Interviewer: A tryptophan on a strand, with loops and a helix nearby, marks this site on an SRPBCC family protein from Runella. The target sequence is: MNSNLLTLKTSIIIEAPAAEVWDALTNPEMVKKYFFGSQMITTWKEGESIRFTGEWEGQTYEDKGTVLSFKPAHYLAYSYWSSMGGTPDLPENYAQIEYYVEPLENGTQVSVTQDSIKDETAQHHSENLWQLVLGEMKKLLEK

The binder is a nanobody, numbered sequentially along its chain, and it starts as: QVQLVESGGGLVQPGRSLRLSCAASGYSLDYGGMAWYRQAPGKQRELVASILGGDSTNYADSVKGRFTISRDNGKNTVYLQMNSLKPEDTAVYYCNVRGIDYWGQGTQVTVSS

Computed backbone of the complex, before any changes:
Amino acid sequence: MNSNLLTLKTSIIIEAPAAEVWDALTNPEMVKKYFFGSQMITTWKEGESIRFTGEWEGQTYEDKGTVLSFKPAHYLAYSYWSSMGGTPDLPENYAQIEYYVEPLENGTQVSVTQDSIKDETAQHHSENLWQLVLGEMKKLLEK
Amino acid sequence: QVQLVESGGGLVQPGRSLRLSCAASGYSLDYGGMAWYRQAPGKQRELVASILGGDSTNYADSVKGRFTISRDNGKNTVYLQMNSLKPEDTAVYYCNVRGIDYWGQGTQVTVSS
């Protein structure tokens, strides 16, 4: 189908226990604190919806998808489309987002992957946004 | 990492037009929105206009009908067309995006006889 699309992977090390990192990824109260004030709405049940809603500069947004996998304290994945972007809400415009949580001796490594990236400019943009978000999560958890 | 450079300001007479540009690097306009702000002397920075990736726009009441925000994703640039300028539009104009906690130098617009 989309044979020439790119994938990104980026990671951060957070000096906090894996359980706290997992809570930050899955708990809507925590997500709101580090993810641009977004309201995450999900049951984390595979096959059910996940949505992120909010407002930016006088305009509301809704990002949405479906939970694809949920393995507590280790891994989660969901499909994802953003109303902030320039594509219509069609199946071919969804990406797969994955989070990997790996305990280390002195913290936790969080890795994020995203597929269905159209070109290198979009890849750099997405990497920058992920690093901003992961950096805010790090600040929140290491305080 | 994200750099936003404003340009196109100047001194103009009331009733005239200016077009501001915001060139972006490290950020893709295809996947996110951008906004213009302004700060007059002694006032807080205020939102002027915003545009999302799907071209949905929002304007401050004080500029509706006179200003138009637009973008050229091929140049990774957002524009603010300012028509029918008034002395009250005098300010430093800035652009920014969601998630960025710093501001560039901006571009000065002065509307005076």

Designer: The structures here are computed, so every effect on binding is a prediction, not a measurement.

Interviewer: Is the candidate Ser28→His/Ser50→Asn/Leu52→Asn/Ser56→Asn a stronger or weaker binder than our baseline, the starting design?

Designer: Far weaker, by prediction, with no reliable pose. In the baseline, CDR1's Ser28 makes a backbone hydrogen bond to target His125. In CDR2, Ser50 and Ser56 bond to target Gln59, while Leu52 rests against target Trp56, Gln59 and Met84. Three asparagines may disrupt that fit, though no single mutation can be blamed.

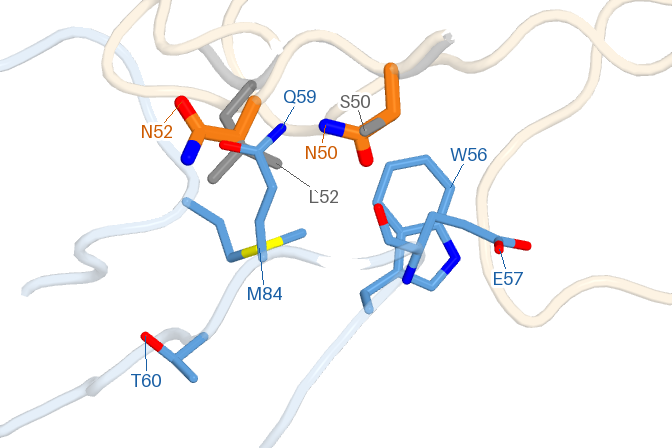
Leu52→Asn and Ser50→Asn are overlaid on the earlier pose near target Trp56, Glu57 and Gln59, with old side chains gray, new ones orange and target residues blue. Only one of the repeated predictions is pictured each time, with dashes for its possible hydrogen bonds; some don't hold up in repeat predictions, and the text doesn't count them.

Interviewer: Does Ala35→Phe, in CDR1, push affinity up or down?

Designer: Sharply down, in the model. The binder's alanine sits against target Trp56, whereas the phenylalanine candidate cannot be placed with confidence. There is probably room for a methyl group but not a ring.

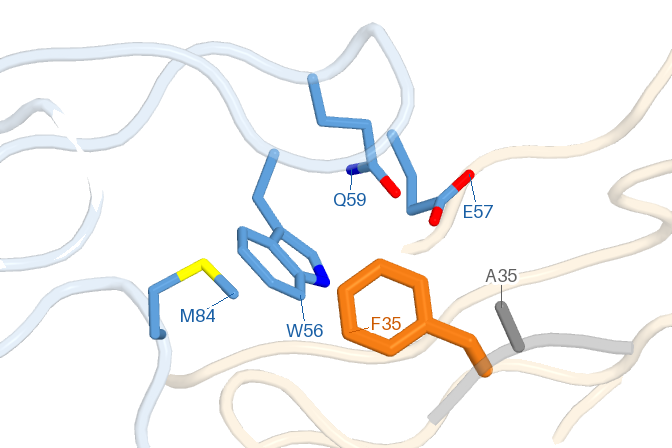
Ala35→Phe is shown with target Trp56, Glu57, Gln59 and Met84.

Interviewer: Would Ile100→Ser, in CDR3, be preferred over the baseline for engaging the target?

Designer: Yes, it is expected to bind better, and it becomes the baseline. Neither side chain touches the target consistently, so the contacts don't explain the gain.

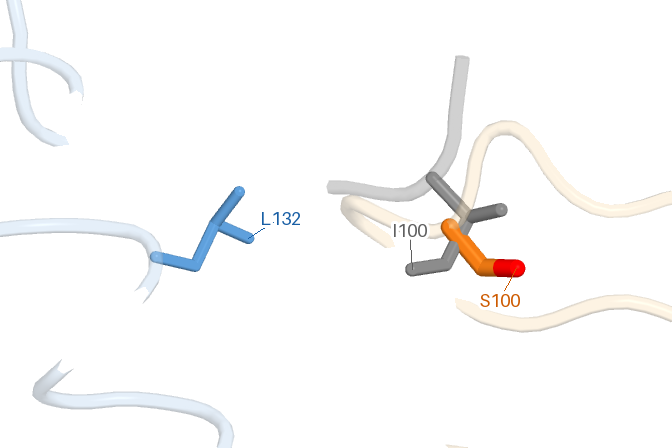
Ile100→Ser is shown with target Leu132.

Interviewer: Is Tyr27→Trp/Tyr31→Gln/Gly54→Asn/Asp55→Gly predicted to be the better binder?

Designer: Yes, predicted better, and all four carry forward. In CDR1, Trp27 still leans on target His125, and Gln31 on target Ala122 and His125. In CDR2, Gly54 only grazes target Gly85, but Asn54 hydrogen-bonds to the backbone of target Ser83 and Met84. Binder position 55 has no lasting contact either way.

Elsewhere, binder Arg98 gains a bond to target Ser38, while binder Leu52 loses its packing against target Met84. The new bonds to the loop plausibly help, but the credit belongs to the set.

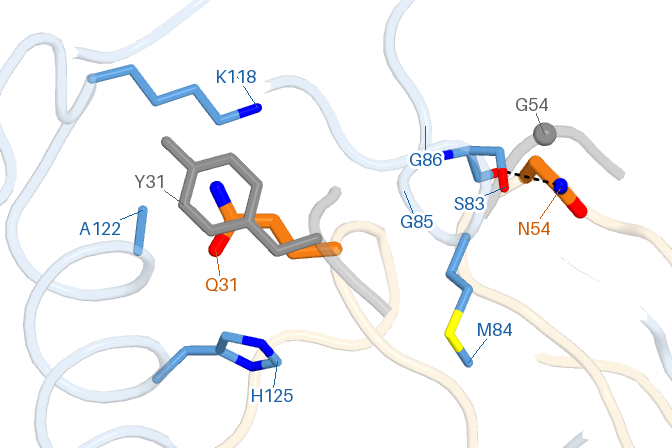
Tyr31→Gln and Gly54→Asn appear with target Ser83, Met84, Ala122 and His125.

Interviewer: Is complex formation favored or disfavored by Gly33→Tyr/Gly99→Lys?

Designer: Strongly disfavored in the prediction, which settles on no dependable arrangement. CDR1's Gly33 brushes target Trp56, and CDR3's Gly99 brushes target Phe36 and Leu132. Either replacement could crowd the interface, and lysine also brings a charge toward nonpolar side chains.

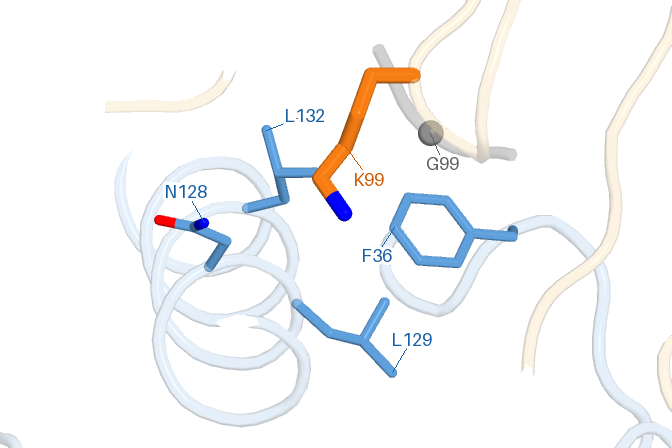
Gly99→Lys is overlaid on the earlier pose beside target Phe36, Leu129 and Leu132.

Interviewer: After Gly26→Leu/Met34→Phe, both in CDR1, does the binder attach better than before?

Designer: Yes, it is modeled to attach better, and this becomes the baseline. Leu26 trades glycine's backbone bond to target Asn128 for light contact along the helix. Phe34, like the methionine, only skims target Trp56.

Nearby, the binder's Trp27 gains packing against target Asn128, its Ser28 meets target Thr121, and its Gln31 bonds to target Ser126. The binder's N-terminus lets go of target Asn128, and its Arg98 of target Ser38. I infer that the pair seats CDR1 better on the helix.

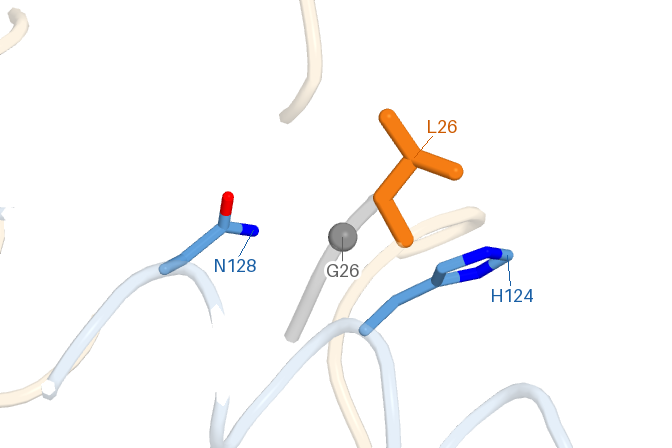
Gly26→Leu is shown with target His124 and Asn128.

Interviewer: Is Phe34→Ser/Gly99→Leu stronger or weaker than that baseline?

Designer: Much weaker, as computed. Binder Leu99 gains packing against target Phe36 and Leu129, and binder Ser34 still skims target Trp56. However, CDR1 loses contacts with target Thr121, Ser126 and Leu129. Either added bulk in CDR3 or lost support within CDR1 could unseat that loop.

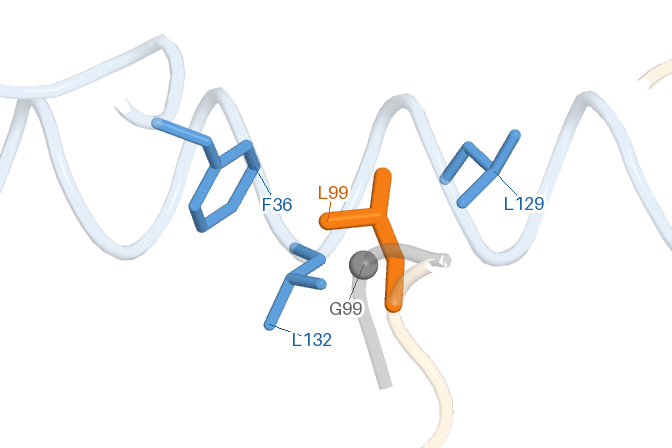
Gly99→Leu appears with target Phe36, Leu129 and Leu132.

Interviewer: Which way does Asp30→Ser/Gln31→Phe/Gly32→Leu/Ser56→Glu move affinity?

Designer: Far down, by prediction. Replacing binder Asp30 removes a salt bridge to target Lys118. Binder Phe31 loses glutamine's packing on target Ala122 and His125 and its bond to target Ser126. In CDR2, Glu56 gives up serine's bonds to target Gln59. Binder Leu32 does reach target Leu129, but that apparently cannot repay the losses.

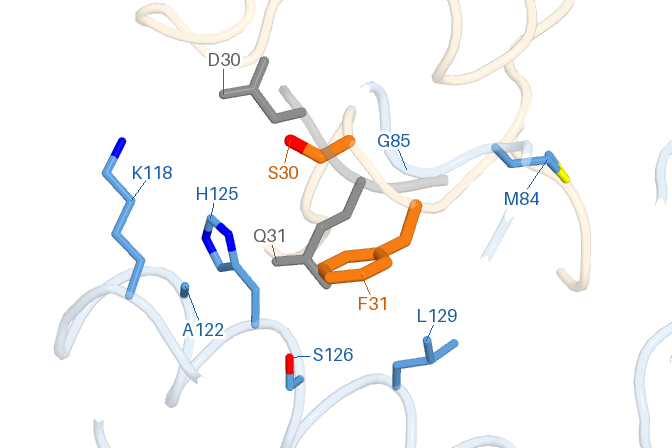
Gln31→Phe and Asp30→Ser appear with target Met84, Lys118, His125 and Ser126.

Interviewer: Would Val97→Asp, in CDR3, be preferred over the baseline?

Designer: No, the baseline is expected to bind far better. The valine lightly touches target Trp56 and His125. Aspartate makes a hydrogen bond to that histidine, yet binder Trp27 and Ser28 lose some packing on the helix. Partly burying a charge may cost more than the bond returns.

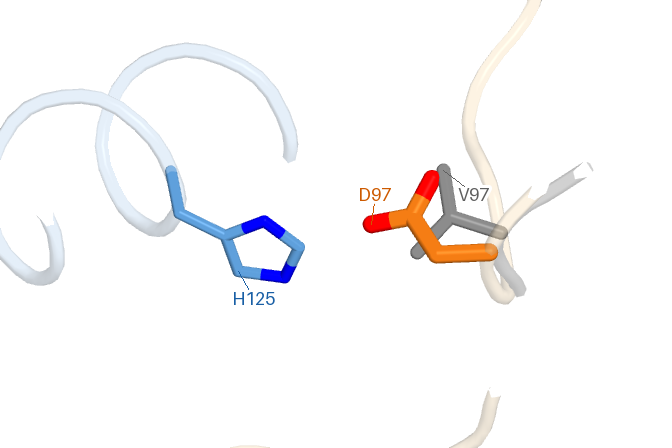
Val97→Asp is shown with target His125.

Interviewer: Is Ser28→Ala/Asn54→Ser predicted to be the better binder?

Designer: No, predicted far worse. Binder Ala28 keeps serine's contacts with the helix. Binder Ser54 keeps the backbone bonds to target Met84 and Gly85, but loses asparagine's packing on that methionine and its bond to target Ser83. That suggests asparagine's reach matters, although neither mutation is tested alone.

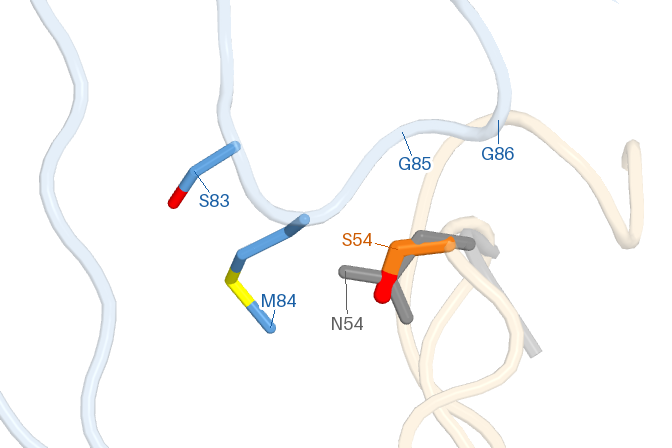
Asn54→Ser appears with target Ser83, Met84, Gly85 and Gly86.

Interviewer: Does Gly33→Ala/Arg98→Gln favor or disfavor the complex?

Designer: It disfavors it, in the model. CDR3's Arg98 lies against target Phe36, Trp56, Tyr61 and Met84, and hydrogen-bonds to the tyrosine. The shorter, neutral glutamine keeps only the first two partners. Binder Ala33 gains packing against target Trp56 while binder Leu52 loses it, so either mutation may contribute.

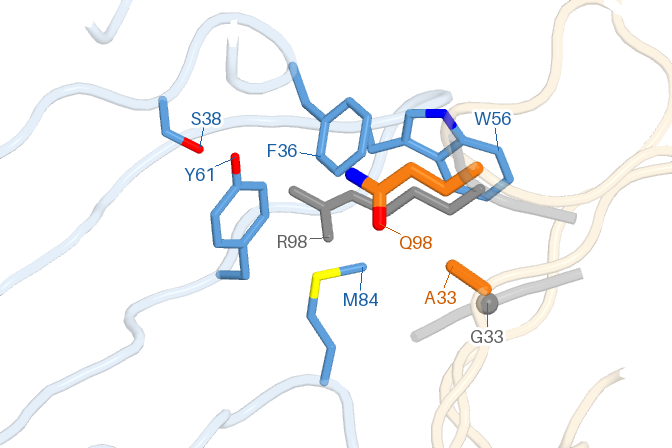
Arg98→Gln and Gly33→Ala appear with target Phe36, Trp56, Tyr61 and Met84.

Interviewer: With Arg98→Leu alone, does the binder attach better?

Designer: No, it is predicted to attach far less well, and no trustworthy pose emerges. Arginine offers a long chain ending in a flat, charged group that suits aromatic rings and bonds to target Tyr61. Leucine's hydrophobicity seems a poor substitute.

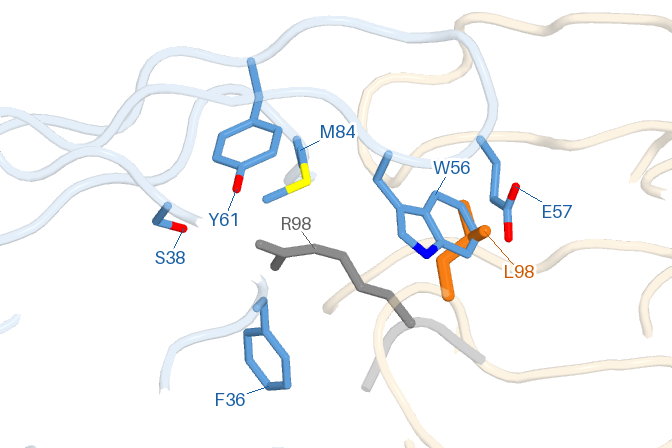
Arg98→Leu is overlaid on the earlier pose among target Phe36, Trp56, Tyr61 and Met84.

Interviewer: Does Gly53→Asn, in CDR2, make a stronger or weaker binder?

Designer: A much weaker one, as modeled. The backbone bond to target Met84 survives, and asparagine adds contact with target Gly85, but binder Trp27 and Ser28 lose some helix packing. A side chain here may strain the turn or tilt the nanobody.

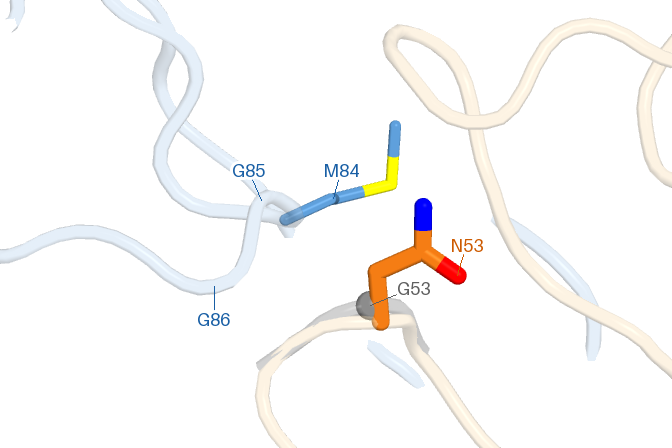
Gly53→Asn is shown with target Met84, Gly85 and Gly86.

Interviewer: Does Thr57→Gly, also in CDR2, send affinity up or down?

Designer: Down, by prediction. Both residues merely graze target Gln59. Binder Ser50 gains packing against target Trp56, while binder Asn54 loses it against target Met84. Glycine may loosen CDR2, though the direct contacts explain little.

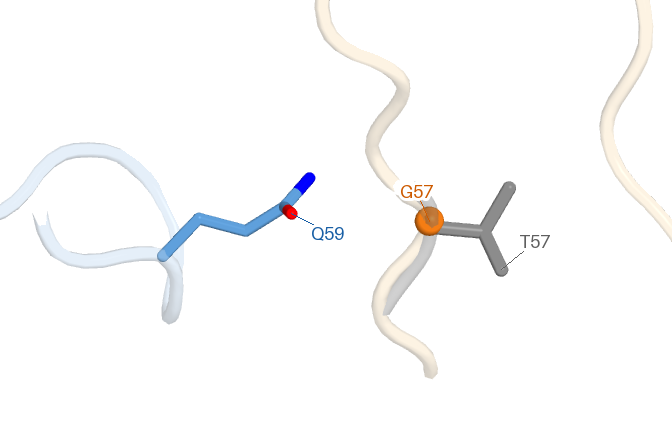
Thr57→Gly is shown with target Gln59.

Interviewer: Would Ala35→Gly/Gly99→Val be preferred for engaging the target?

Designer: No, the computed binding is far better for the baseline. Without its methyl group, binder position 35 hardly reaches target Trp56. Binder Val99 presses against target Phe36, Leu129 and Leu132, but CDR1 loses contacts with target Thr121, Ser126 and Asn128. This echoes the leucine candidate, though both carry another mutation.

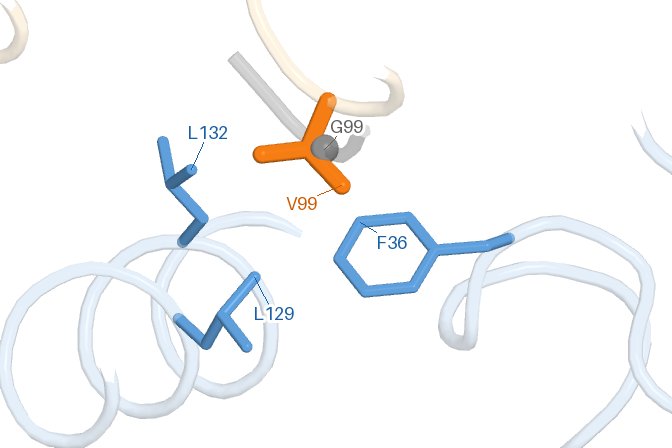
Gly99→Val appears with target Phe36, Leu129 and Leu132.

Interviewer: Is Ser28→Thr/Gly53→Asp predicted to bind better?

Designer: No, predicted much worse. Binder Ser28 nestles against target Thr121, Ala122 and His125, whereas threonine only brushes the histidine and loses the backbone bond to it. Binder Asp53 meets target Gly85 but loses the backbone bond to target Met84. Both positions may be too tight for larger residues.

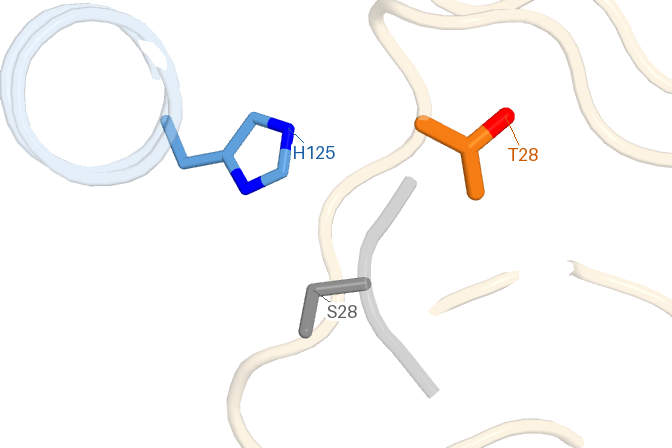
Ser28→Thr is shown with target His125, with the old binder laid onto the new pose.

Interviewer: Is complex formation favored or disfavored by Leu26→His/Ser56→Tyr?

Designer: Heavily disfavored, in the model. Binder His26 engages more than leucine does, packing against target His124 and making a backbone bond to target Asn128, yet binder Trp27, Ser28 and Gln31 lose helix contacts. Binder Tyr56 retains the backbone bond to target Gln59 but loses serine's side-chain bond. Either mutation could be responsible.

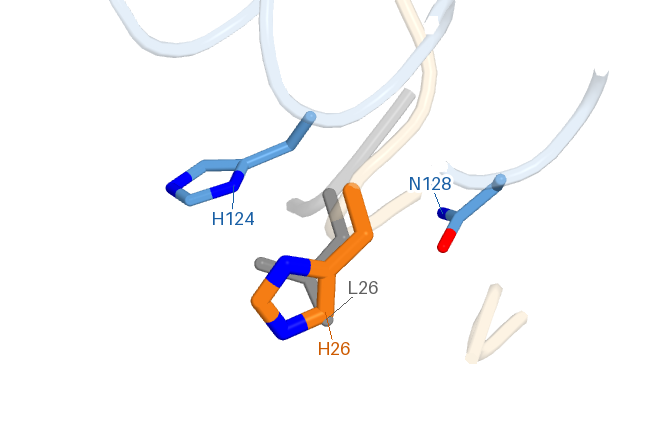
Leu26→His is shown with target His124 and Asn128.

Interviewer: Which design comes out best overall?

Designer: The one carrying Gly26→Leu/Tyr27→Trp/Tyr31→Gln/Met34→Phe/Gly54→Asn/Asp55→Gly/Ile100→Ser. It is predicted to bind far better than the start, with a confidently modeled interface. Its sequence is: QVQLVESGGGLVQPGRSLRLSCAASLWSLDQGGFAWYRQAPGKQRELVASILGNGSTNYADSVKGRFTISRDNGKNTVYLQMNSLKPEDTAVYYCNVRGSDYWGQGTQVTVSS

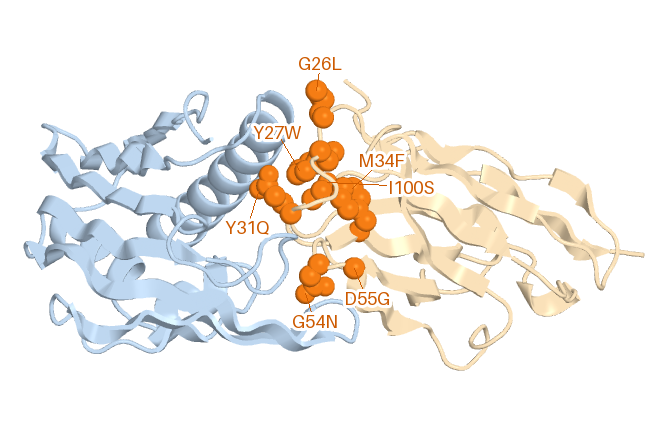
The whole final complex shows the target in pale blue and the binder in pale orange, with side chains that differ from the start as orange spheres.

Interviewer: What does this target want from a binder?

Designer: Along the target's helix, the predictions favor a well-seated CDR1, with aromatic Trp27, small Ser28 and hydrogen-bonding Gln31, plus acidic Asp30 facing target Lys118. Against the target's Met84 loop, they favor binder Gly53 and Asn54, bonding backbone to backbone.

Around target Trp56, they favor small Ala35, nonpolar Leu52 and long, charged Arg98 on the binder. Its polar Tyr37, Ser50, Ser56 and Asn58 supply hydrogen bonds to target Glu57 and Gln59.

They argue against bulk at binder positions 35 and 53, and probably 99, against aspartate at 97, and against replacing Arg98. Several candidates gain a local contact while CDR1 loses part of its hold on the helix, and their predicted binding falls, so judge each new contact by what the rest of the interface gives up.